The target is a GNAT family N-acetyltransferase from Bacillota, or possibly one domain of it, and the binder is a nanobody of 118 residues.

Target sequence: MTELKLKDIIEEDSYNSYEFEIYADGEKVGAANVMAENEDDDHAYVERIDINSGQQNRGYGTDALRQLSDKWYGIEIAPDNPDAQRLYARLGEESSWEDACYIDQGYGVYRI

Starting nanobody: QVQLQESGGGLVQAGGSLRLSCAASGTTRRILIMGWYRQAPGKEREFVATITSIGSTLYADSVKGRFTISRDNAKNTVYLQMNSLKPEDTAVYYCAVYVFARRSKRYWGQGTQVTVSS

Modelled complex:
Amino acid sequence: MTELKLKDIIEEDSYNSYEFEIYADGEKVGAANVMAENEDDDHAYVERIDINSGQQNRGYGTDALRQLSDKWYGIEIAPDNPDAQRLYARLGEESSWEDACYIDQGYGVYRI
Amino acid sequence: QVQLQESGGGLVQAGGSLRLSCAASGTTRRILIMGWYRQAPGKEREFVATITSIGSTLYADSVKGRFTISRDNAKNTVYLQMNSLKPEDTAVYYCAVYVFARRSKRYWGQGTQVTVSS
Repeated sequence: MTELKLKDIIEEDSYNSYEFEIYADGEKVGAANVMAENEDDDHAYVERIDINSGQQNRGYGTDALRQLSDKWYGIEIAPDNPDAQRLYARLGEESSWEDACYIDQGYGVYRI
Repeated sequence: QVQLQESGGGLVQAGGSLRLSCAASGTTRRILIMGWYRQAPGKEREFVATITSIGSTLYADSVKGRFTISRDNAKNTVYLQMNSLKPEDTAVYYCAVYVFARRSKRYWGQGTQVTVSS
């Protein structure tokens, strides 16, 4: 169980970057950076999500991703390792979002 | 409309090296992922490598340790350094990019031939 705290919004030409801190039991356990055209959008890309070293494998990343998905009615994310790929594939299969991302032979962007 | 210009293919002896380049143009939107795919005659197109806008990389098992993907975000250009080439690496290599949009969209290059002779 995590709490996401929005700490900064960086405005760009065609999107905003939303910087979150991730907390568990009042302690910062990670951070995430999300791209969306605006905060009311139903489309977002998670450019980065990091859980602090030593606090991984406790479900914090999965819980944070679900909250981000709920906020933007689905999110897109690209895996950077096989464990992430397997997780994002599973989360995508469990979700009820209608639009599919481009997933090419297990690579590319997952919608979760 | 996104346009992809591939270069760097050719004929090389086994054990040799090639460097592929692909420059993307025609968009002001963020390019999320750039990558390389290949298709040998009579086979399906297969994944080779991808790199995200923040530098995270992913490789097919068949090329890991021999190929290195990199990108220059300022030039919207992706590179594939191919070392220790084998005859089974012979294929048309395609550049692909994913662009940030309401529904992320993938664009393909026209391909560049790589031929590895024994």

The site spans several strands, their neighboring loops and a little helix. The target's strands contribute Met35, Tyr45, Glu47, Glu76 and Val109, while its loops add Tyr15, His43, Tyr102, Tyr107 and acidic residues such as Asp42, Asp80 and Asp104. Numbering runs sequentially along each chain and follows no antibody scheme.

All the structures and binding effects here come from computation, not from measurement. Each trial mutates the best design so far, called the reference, and is compared with it.

## Trial 1: positions 54 and 104

With threonine in place of Ile54 and glycine in place of Ser104, the binder is predicted to bind about as tightly as the reference. In CDR2, Ile54 rests against the target's Glu47 and Arg48, while the smaller threonine reaches only Glu47. In CDR3, glycine gives up serine's hydrogen bond to the target's Glu76, and the binder's Ala101 loses a backbone hydrogen bond. A new salt bridge from the binder's Lys105 to Glu76 may compensate. Neither mutation is kept.

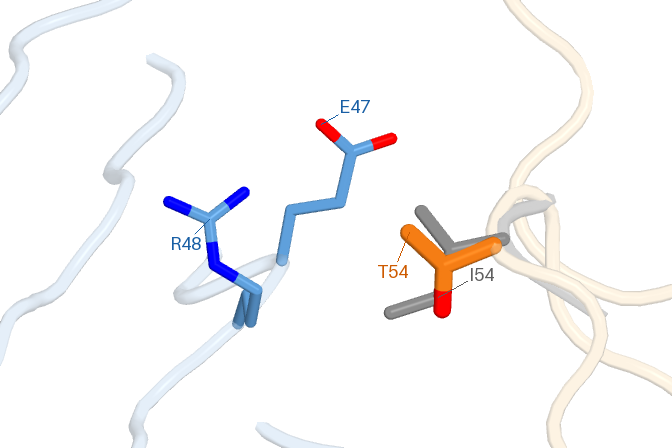
Threonine in place of Ile54 beside the target's Glu47 and Arg48, with the old side chain gray, the new one orange and target residues blue. Throughout, dashed lines are the polar contacts of just the one model drawn; some don't hold up in repeat predictions, and the text doesn't count them.

## Trial 2: position 98

The variant with aspartate in place of Tyr98 falls far short of the reference in predicted binding. The CDR3 tyrosine lies against the target's Val109, and the variant cannot be placed reliably. A short, charged side chain is probably a poor substitute for a ring at this hydrophobic contact.

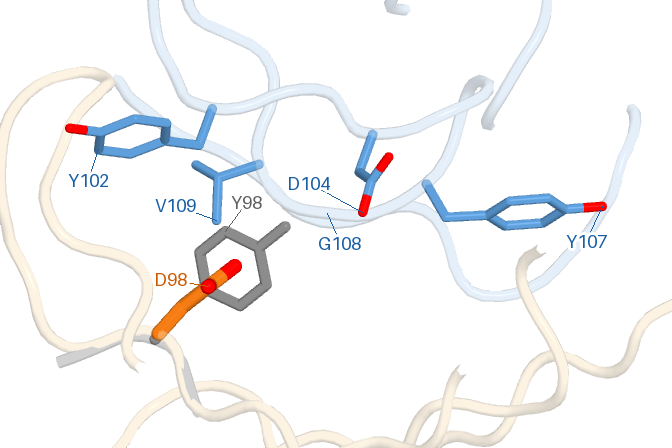
Aspartate in place of Tyr98, laid onto the earlier design's pose near the target's Tyr102, Tyr107 and Val109.

## Trial 3: position 54

Glutamine in place of Ile54 is predicted to reduce affinity. Whether it keeps isoleucine's packing against the target's Glu47 and Arg48 is unclear, since the modelled complex is uncertain. Given that threonine is tolerated in the first trial's pair, this spot may prefer a compact, branched side chain to a long, flexible one.

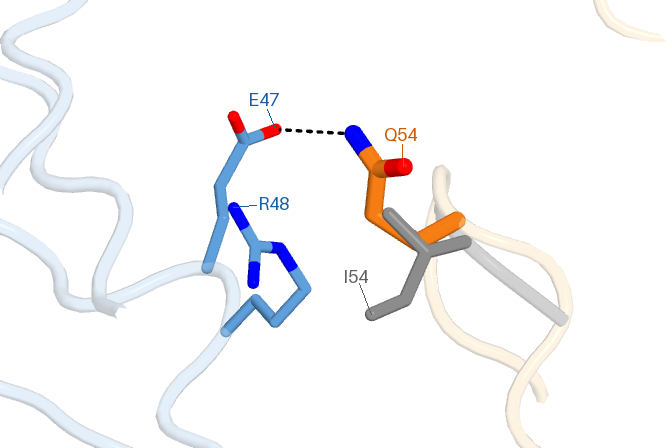
Glutamine in place of Ile54, with the target's Glu47 and Arg48.

## Trial 4: position 98

With leucine in place of Tyr98, the binder is expected to bind less tightly. Leucine could in principle cover the target's Val109 as tyrosine does, but no dependable arrangement emerges. The penalty is smaller than aspartate's, suggesting that hydrophobicity supplies only part of what tyrosine offers.

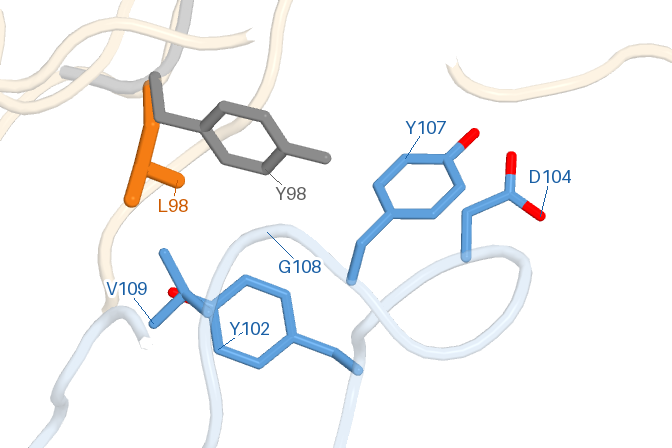
Leucine in place of Tyr98, near the target's Tyr102, Tyr107 and Val109.

## Trial 5: positions 30 and 58

The variant with tyrosine in place of Arg30 and histidine in place of Leu58 underperforms the reference in predicted binding. Arg30, in CDR1, lies along the target's Tyr15 and Met35, hydrogen-bonds to Tyr15 and forms a salt bridge with Glu47. Leu58, in CDR2, leans on the target's Asn81 and Tyr107. Tyrosine cannot make that salt bridge, but with two mutations and an uncertain structure, the cause stays open.

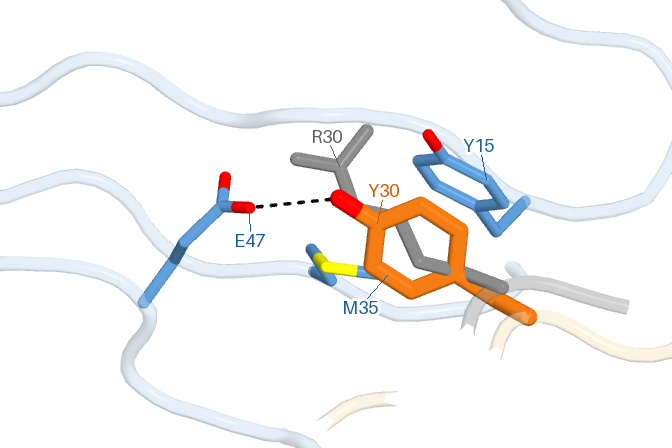
Tyrosine in place of Arg30, with the target's Tyr15, Met35 and Glu47.

## Trial 6: position 56

Threonine in place of Ser56 comes out as affinity-reducing in the prediction. The CDR2 serine sits against the target's Asp80, and threonine's position is too uncertain to read. Its branch close to the backbone may be awkward for this part of the loop.

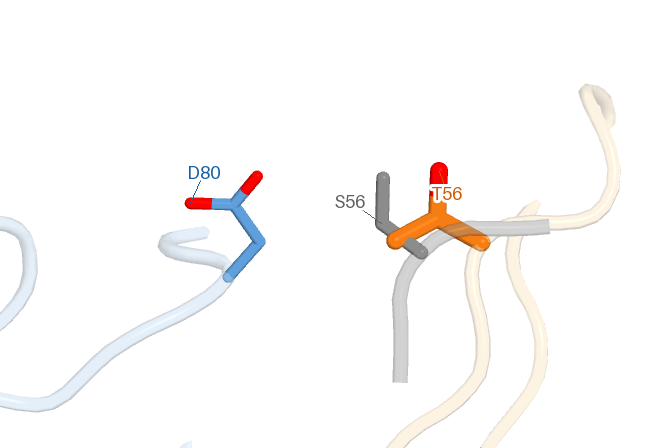
Threonine in place of Ser56, beside the target's Asp80.

## Trial 7: position 106

With aspartate in place of Arg106, the binder is predicted to bind more tightly. The CDR3 arginine packs against the target's Asp104 and forms a salt bridge with it, whereas aspartate only grazes the target's Tyr102. These contacts do not explain the gain, though removing a long side chain may let the neighboring surfaces settle differently. This variant becomes the reference.

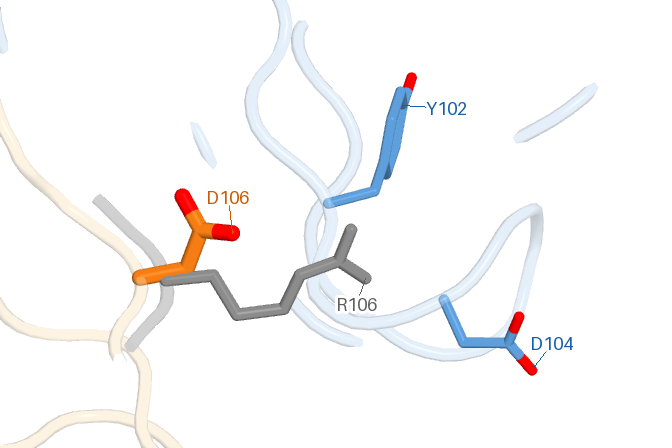
Aspartate in place of Arg106, with the target's Tyr102 and Asp104.

## Trial 8: positions 30 and 33

The variant with lysine in place of Arg30 and valine in place of Ile33 outperforms the reference in predicted binding. Lysine keeps the packing on the target's Tyr15 and Met35 and the salt bridge to Glu47. It also hydrogen-bonds to Tyr15, which arginine no longer does in the current reference. Also in CDR1, valine retains isoleucine's contact with the target's Val109 but lets go of Ala78 and Ile103. Neither mutation can be credited alone, and both are carried forward.

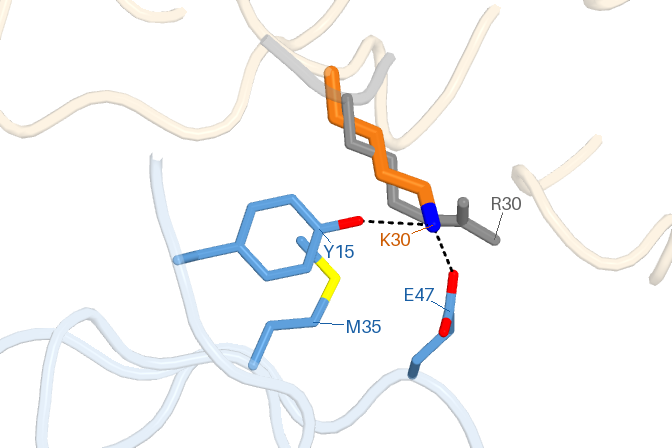
Lysine in place of Arg30, with the target's Tyr15, Met35 and Glu47.

## Trial 9: position 32

Tryptophan in place of Leu32 is predicted to cut affinity sharply. The CDR1 leucine nestles against the target's Met35 and Tyr45, and the variant has no trustworthy bound structure. The large, rigid indole is probably more than this spot can accommodate.

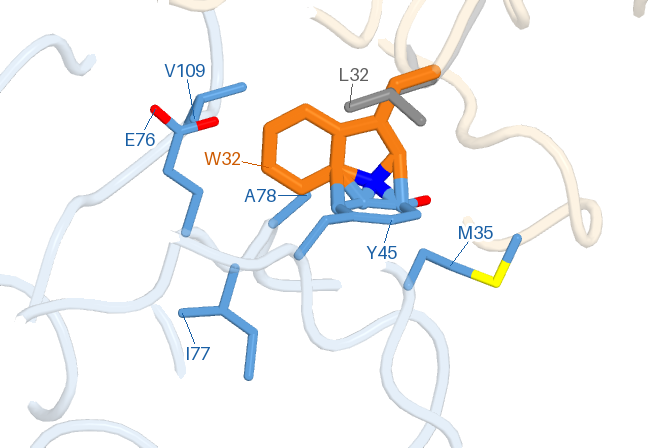
Tryptophan in place of Leu32, near the target's Met35, Tyr45 and Ala78.

## Trial 10: position 102

With serine in place of Arg102, the binder is expected to bind about as tightly as before. The CDR3 arginine forms salt bridges with the target's Asp41 and Asp42 and rests on His43, while serine makes no lasting contact. The loop seems to compensate: the binder's Arg103 picks up Asp42, and its Phe100 trades the target's His43 for Ala36 and Glu37. The reference is unchanged.

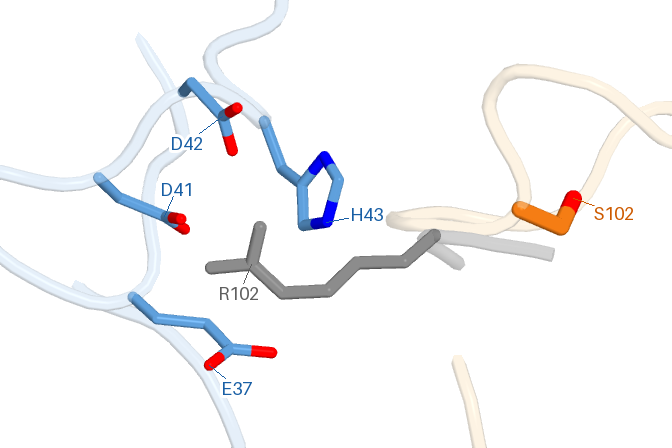
Serine in place of Arg102, near the target's Asp41, Asp42 and His43.

## Trial 11: position 50

The variant with lysine in place of Thr50 trails the reference in predicted binding. The CDR2 threonine just brushes the target's Tyr107. Lysine packs against it and hydrogen-bonds to the target's backbone at Pro79 and Tyr107. The added contacts do not account for the loss, but burying a charge without an acidic partner may cost more than they return.

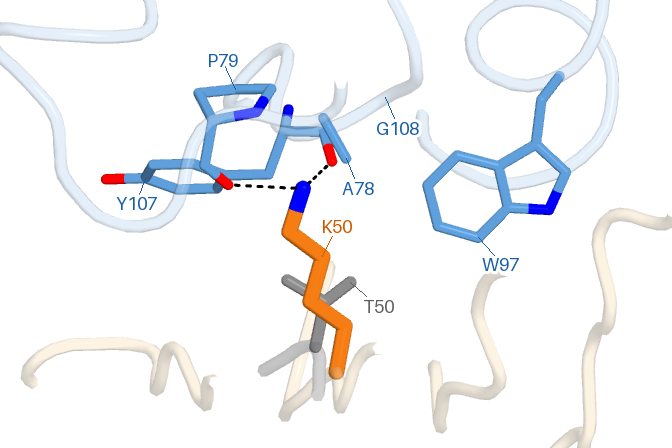
Lysine in place of Thr50, near the target's Pro79 and Tyr107.

## Trial 12: position 102

Glycine in place of Arg102 is computed to lower affinity. The salt bridges to the target's Asp41 and Asp42 and the packing on His43 give way to a backbone hydrogen bond with Glu37. The binder's Lys30 also loses its hydrogen bond to the target's Tyr15. Serine drops the same salt bridges without a penalty, so the difference may lie in glycine's flexibility, or in Arg103 not stepping in this time.

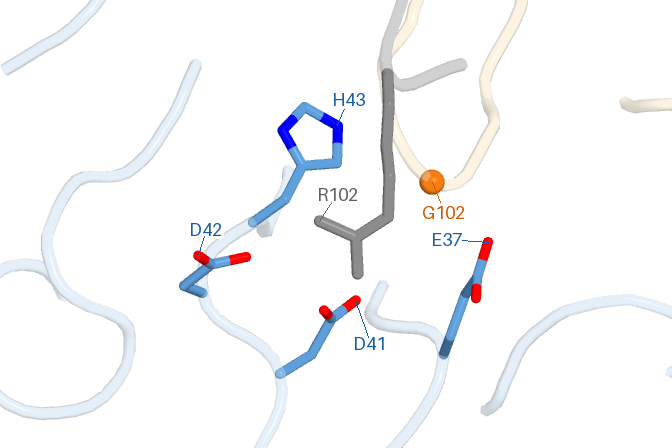
Glycine in place of Arg102, near the target's Glu37, Asp41, Asp42 and His43.

## Trial 13: positions 32 and 100

With methionine in place of Leu32 and isoleucine in place of Phe100, the binder is predicted to bind less tightly. Methionine keeps leucine's contacts with the target's Met35 and Tyr45 and adds Glu47. In CDR3, phenylalanine spans the target's Tyr15, Met35, His43 and Tyr45, but isoleucine reaches only Met35 and Tyr45. The binder's Lys30 again loses its hydrogen bond. The missing ring is a plausible cause, though neither mutation is tested alone.

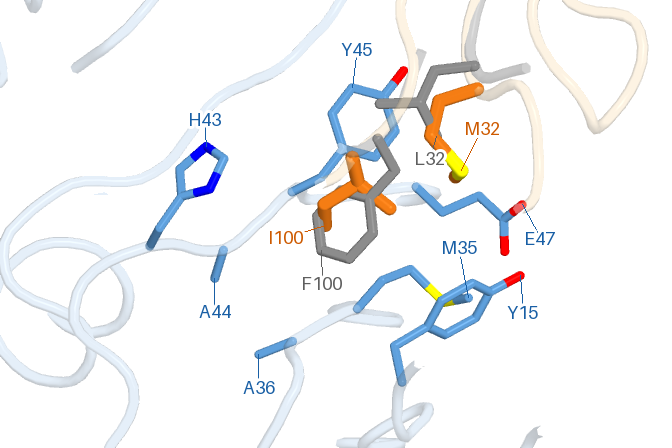
Isoleucine in place of Phe100 and methionine in place of Leu32, with the target's Tyr15, Met35, His43 and Tyr45.

## Trial 14: position 98

The variant with leucine in place of Tyr98, now made on the updated reference, underperforms it in predicted binding. Here tyrosine packs against the target's Glu76, Tyr102 and Val109 and hydrogen-bonds to Glu76. Leucine keeps Tyr102 and Val109 but loses Glu76, which turns to the binder's Ser104. The binder's Arg103 also ends up near the target's like-charged Arg111. Tyrosine's advantage may be that it combines a broad ring with a polar tip.

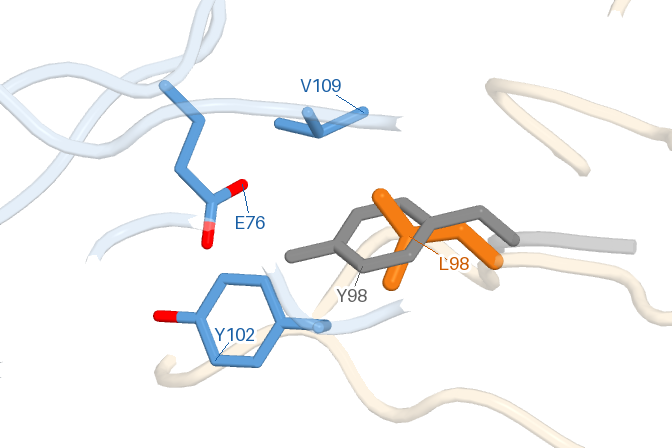
Leucine in place of Tyr98, with the target's Glu76, Tyr102 and Val109.

## Trial 15: position 32

Phenylalanine in place of Leu32 brings a large predicted drop in affinity. It touches the target's Met35 and Tyr45 just as leucine does, and the binder's Phe100 even gains the target's Ala44, so the contacts offer no explanation. Together with tryptophan, the result suggests that a rigid ring fits poorly here.

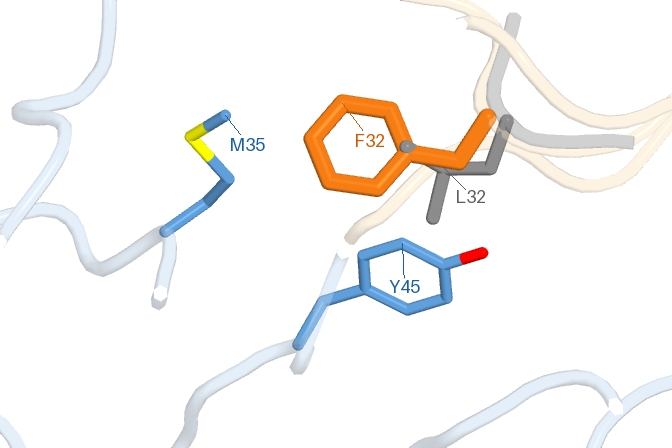
Phenylalanine in place of Leu32, with the target's Met35 and Tyr45.

## Trial 16: positions 53 and 56

With alanine in place of Ser53 and glutamine in place of Ser56, the binder is expected to bind about as tightly as the reference. Alanine gives up a CDR2 hydrogen bond to the target's Glu47, while glutamine keeps the contact with Asp80 and adds a hydrogen bond to it. The binder's framework Tyr37 also gains a hydrogen bond to the backbone of the target's Gly108. Gains and losses may cancel, and the pair is not kept.

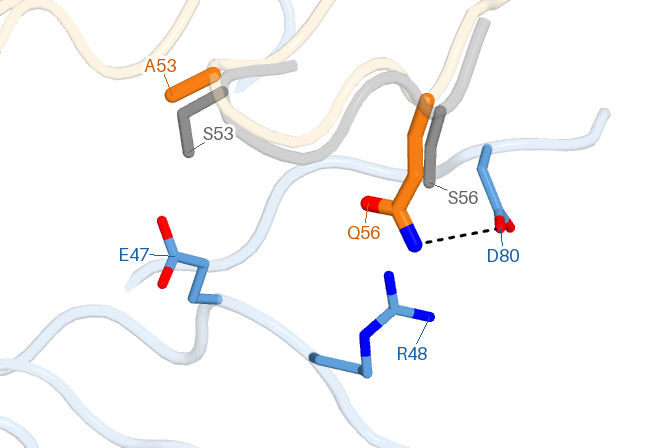
Glutamine in place of Ser56 and alanine in place of Ser53, with the target's Glu47, Arg48 and Asp80.

## Trial 17: position 101

The variant with threonine in place of Ala101 falls behind the reference in predicted binding. Both residues make the same backbone hydrogen bond from CDR3 to the target's His43, and the binder's Arg102 gains a salt bridge to the target's Glu37. Nothing in these contacts explains the decline, although a branched side chain might strain the loop.

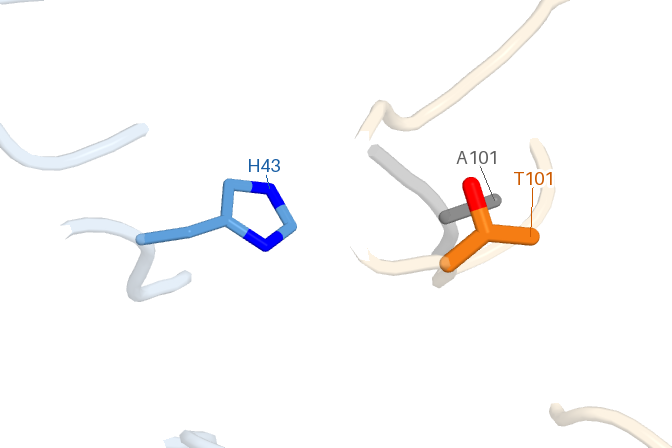
Threonine in place of Ala101, beside the target's His43.

## Trial 18: positions 30 and 50

Tyrosine in place of Lys30, together with valine in place of Thr50, is predicted to reduce affinity greatly. Tyrosine still lies against the target's Tyr15 but loses the hydrogen bond to it, the packing on Met35 and the salt bridge to Glu47. Valine gives up only a faint contact with the target's Tyr107. Position 30 is the likelier cause, in line with trial 5, though tyrosine there always comes with a second mutation.

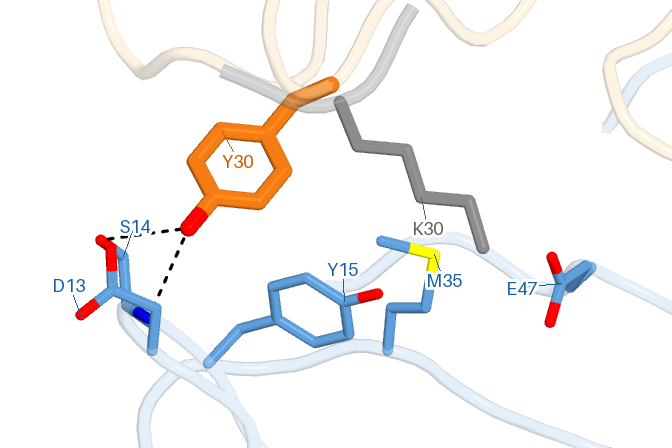
Tyrosine in place of Lys30, near the target's Tyr15, Met35 and Glu47.

## Trial 19: position 56

With glycine in place of Ser56, the binder is predicted to bind more tightly. Serine's packing against the target's Asp80 fades to a light touch, and the binder's Phe100 gains the target's Ala44. Glycine may allow a backbone shape that suits CDR2 and that branched threonine resists. Size alone seems an unlikely explanation, since glutamine is tolerated alongside alanine at position 53. This mutation is kept.

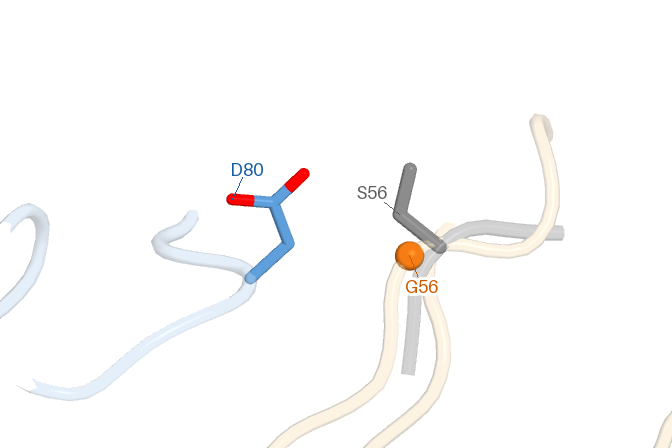
Glycine in place of Ser56, beside the target's Asp80.

## The resulting design

The best design overall carries lysine in place of Arg30, valine in place of Ile33, glycine in place of Ser56 and aspartate in place of Arg106. Its predicted binding is far better than the starting nanobody's, and its interface is modelled with confidence.

Final sequence: QVQLQESGGGLVQAGGSLRLSCAASGTTRKILVMGWYRQAPGKEREFVATITSIGGTLYADSVKGRFTISRDNAKNTVYLQMNSLKPEDTAVYYCAVYVFARRSKDYWGQGTQVTVSS

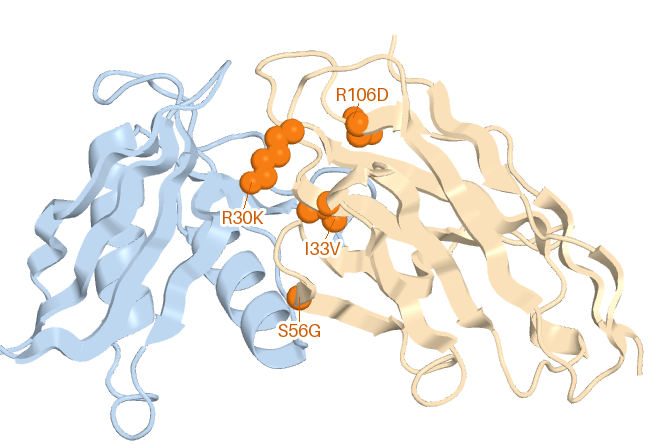
The whole final complex, with the target pale blue, the binder pale orange and the side chains that differ from the start as orange spheres.

## What this target wants from a binder

The predictions favor close packing over the target's Tyr15, Met35 and Tyr45, supplied by binder positions 30, 32 and 100. Position 30 does well with a long, positive side chain that also reaches the target's Glu47. Position 32 suits leucine, and position 100 appears to suit a broad phenylalanine ring. At position 98 the predictions favor tyrosine, which covers the target's Tyr102, Ile103 and Val109 while hydrogen-bonding to Glu76.

Around these anchors, they favor a compact, branched residue at binder position 54, glycine at 56 and alanine at 101. Salt bridges to the target's acidic loops look less essential: serine can stand in for the binder's Arg102, and aspartate does better than arginine at 106.

The predictions argue most strongly against aromatic rings at binder position 32 and aspartate at 98, and probably against tyrosine at 30. They also disfavor lysine at 50, glutamine at 54, threonine at 56 or 101, leucine at 98 and glycine at 102. On this surface, a side chain's fit appears to matter more than how many contacts it adds.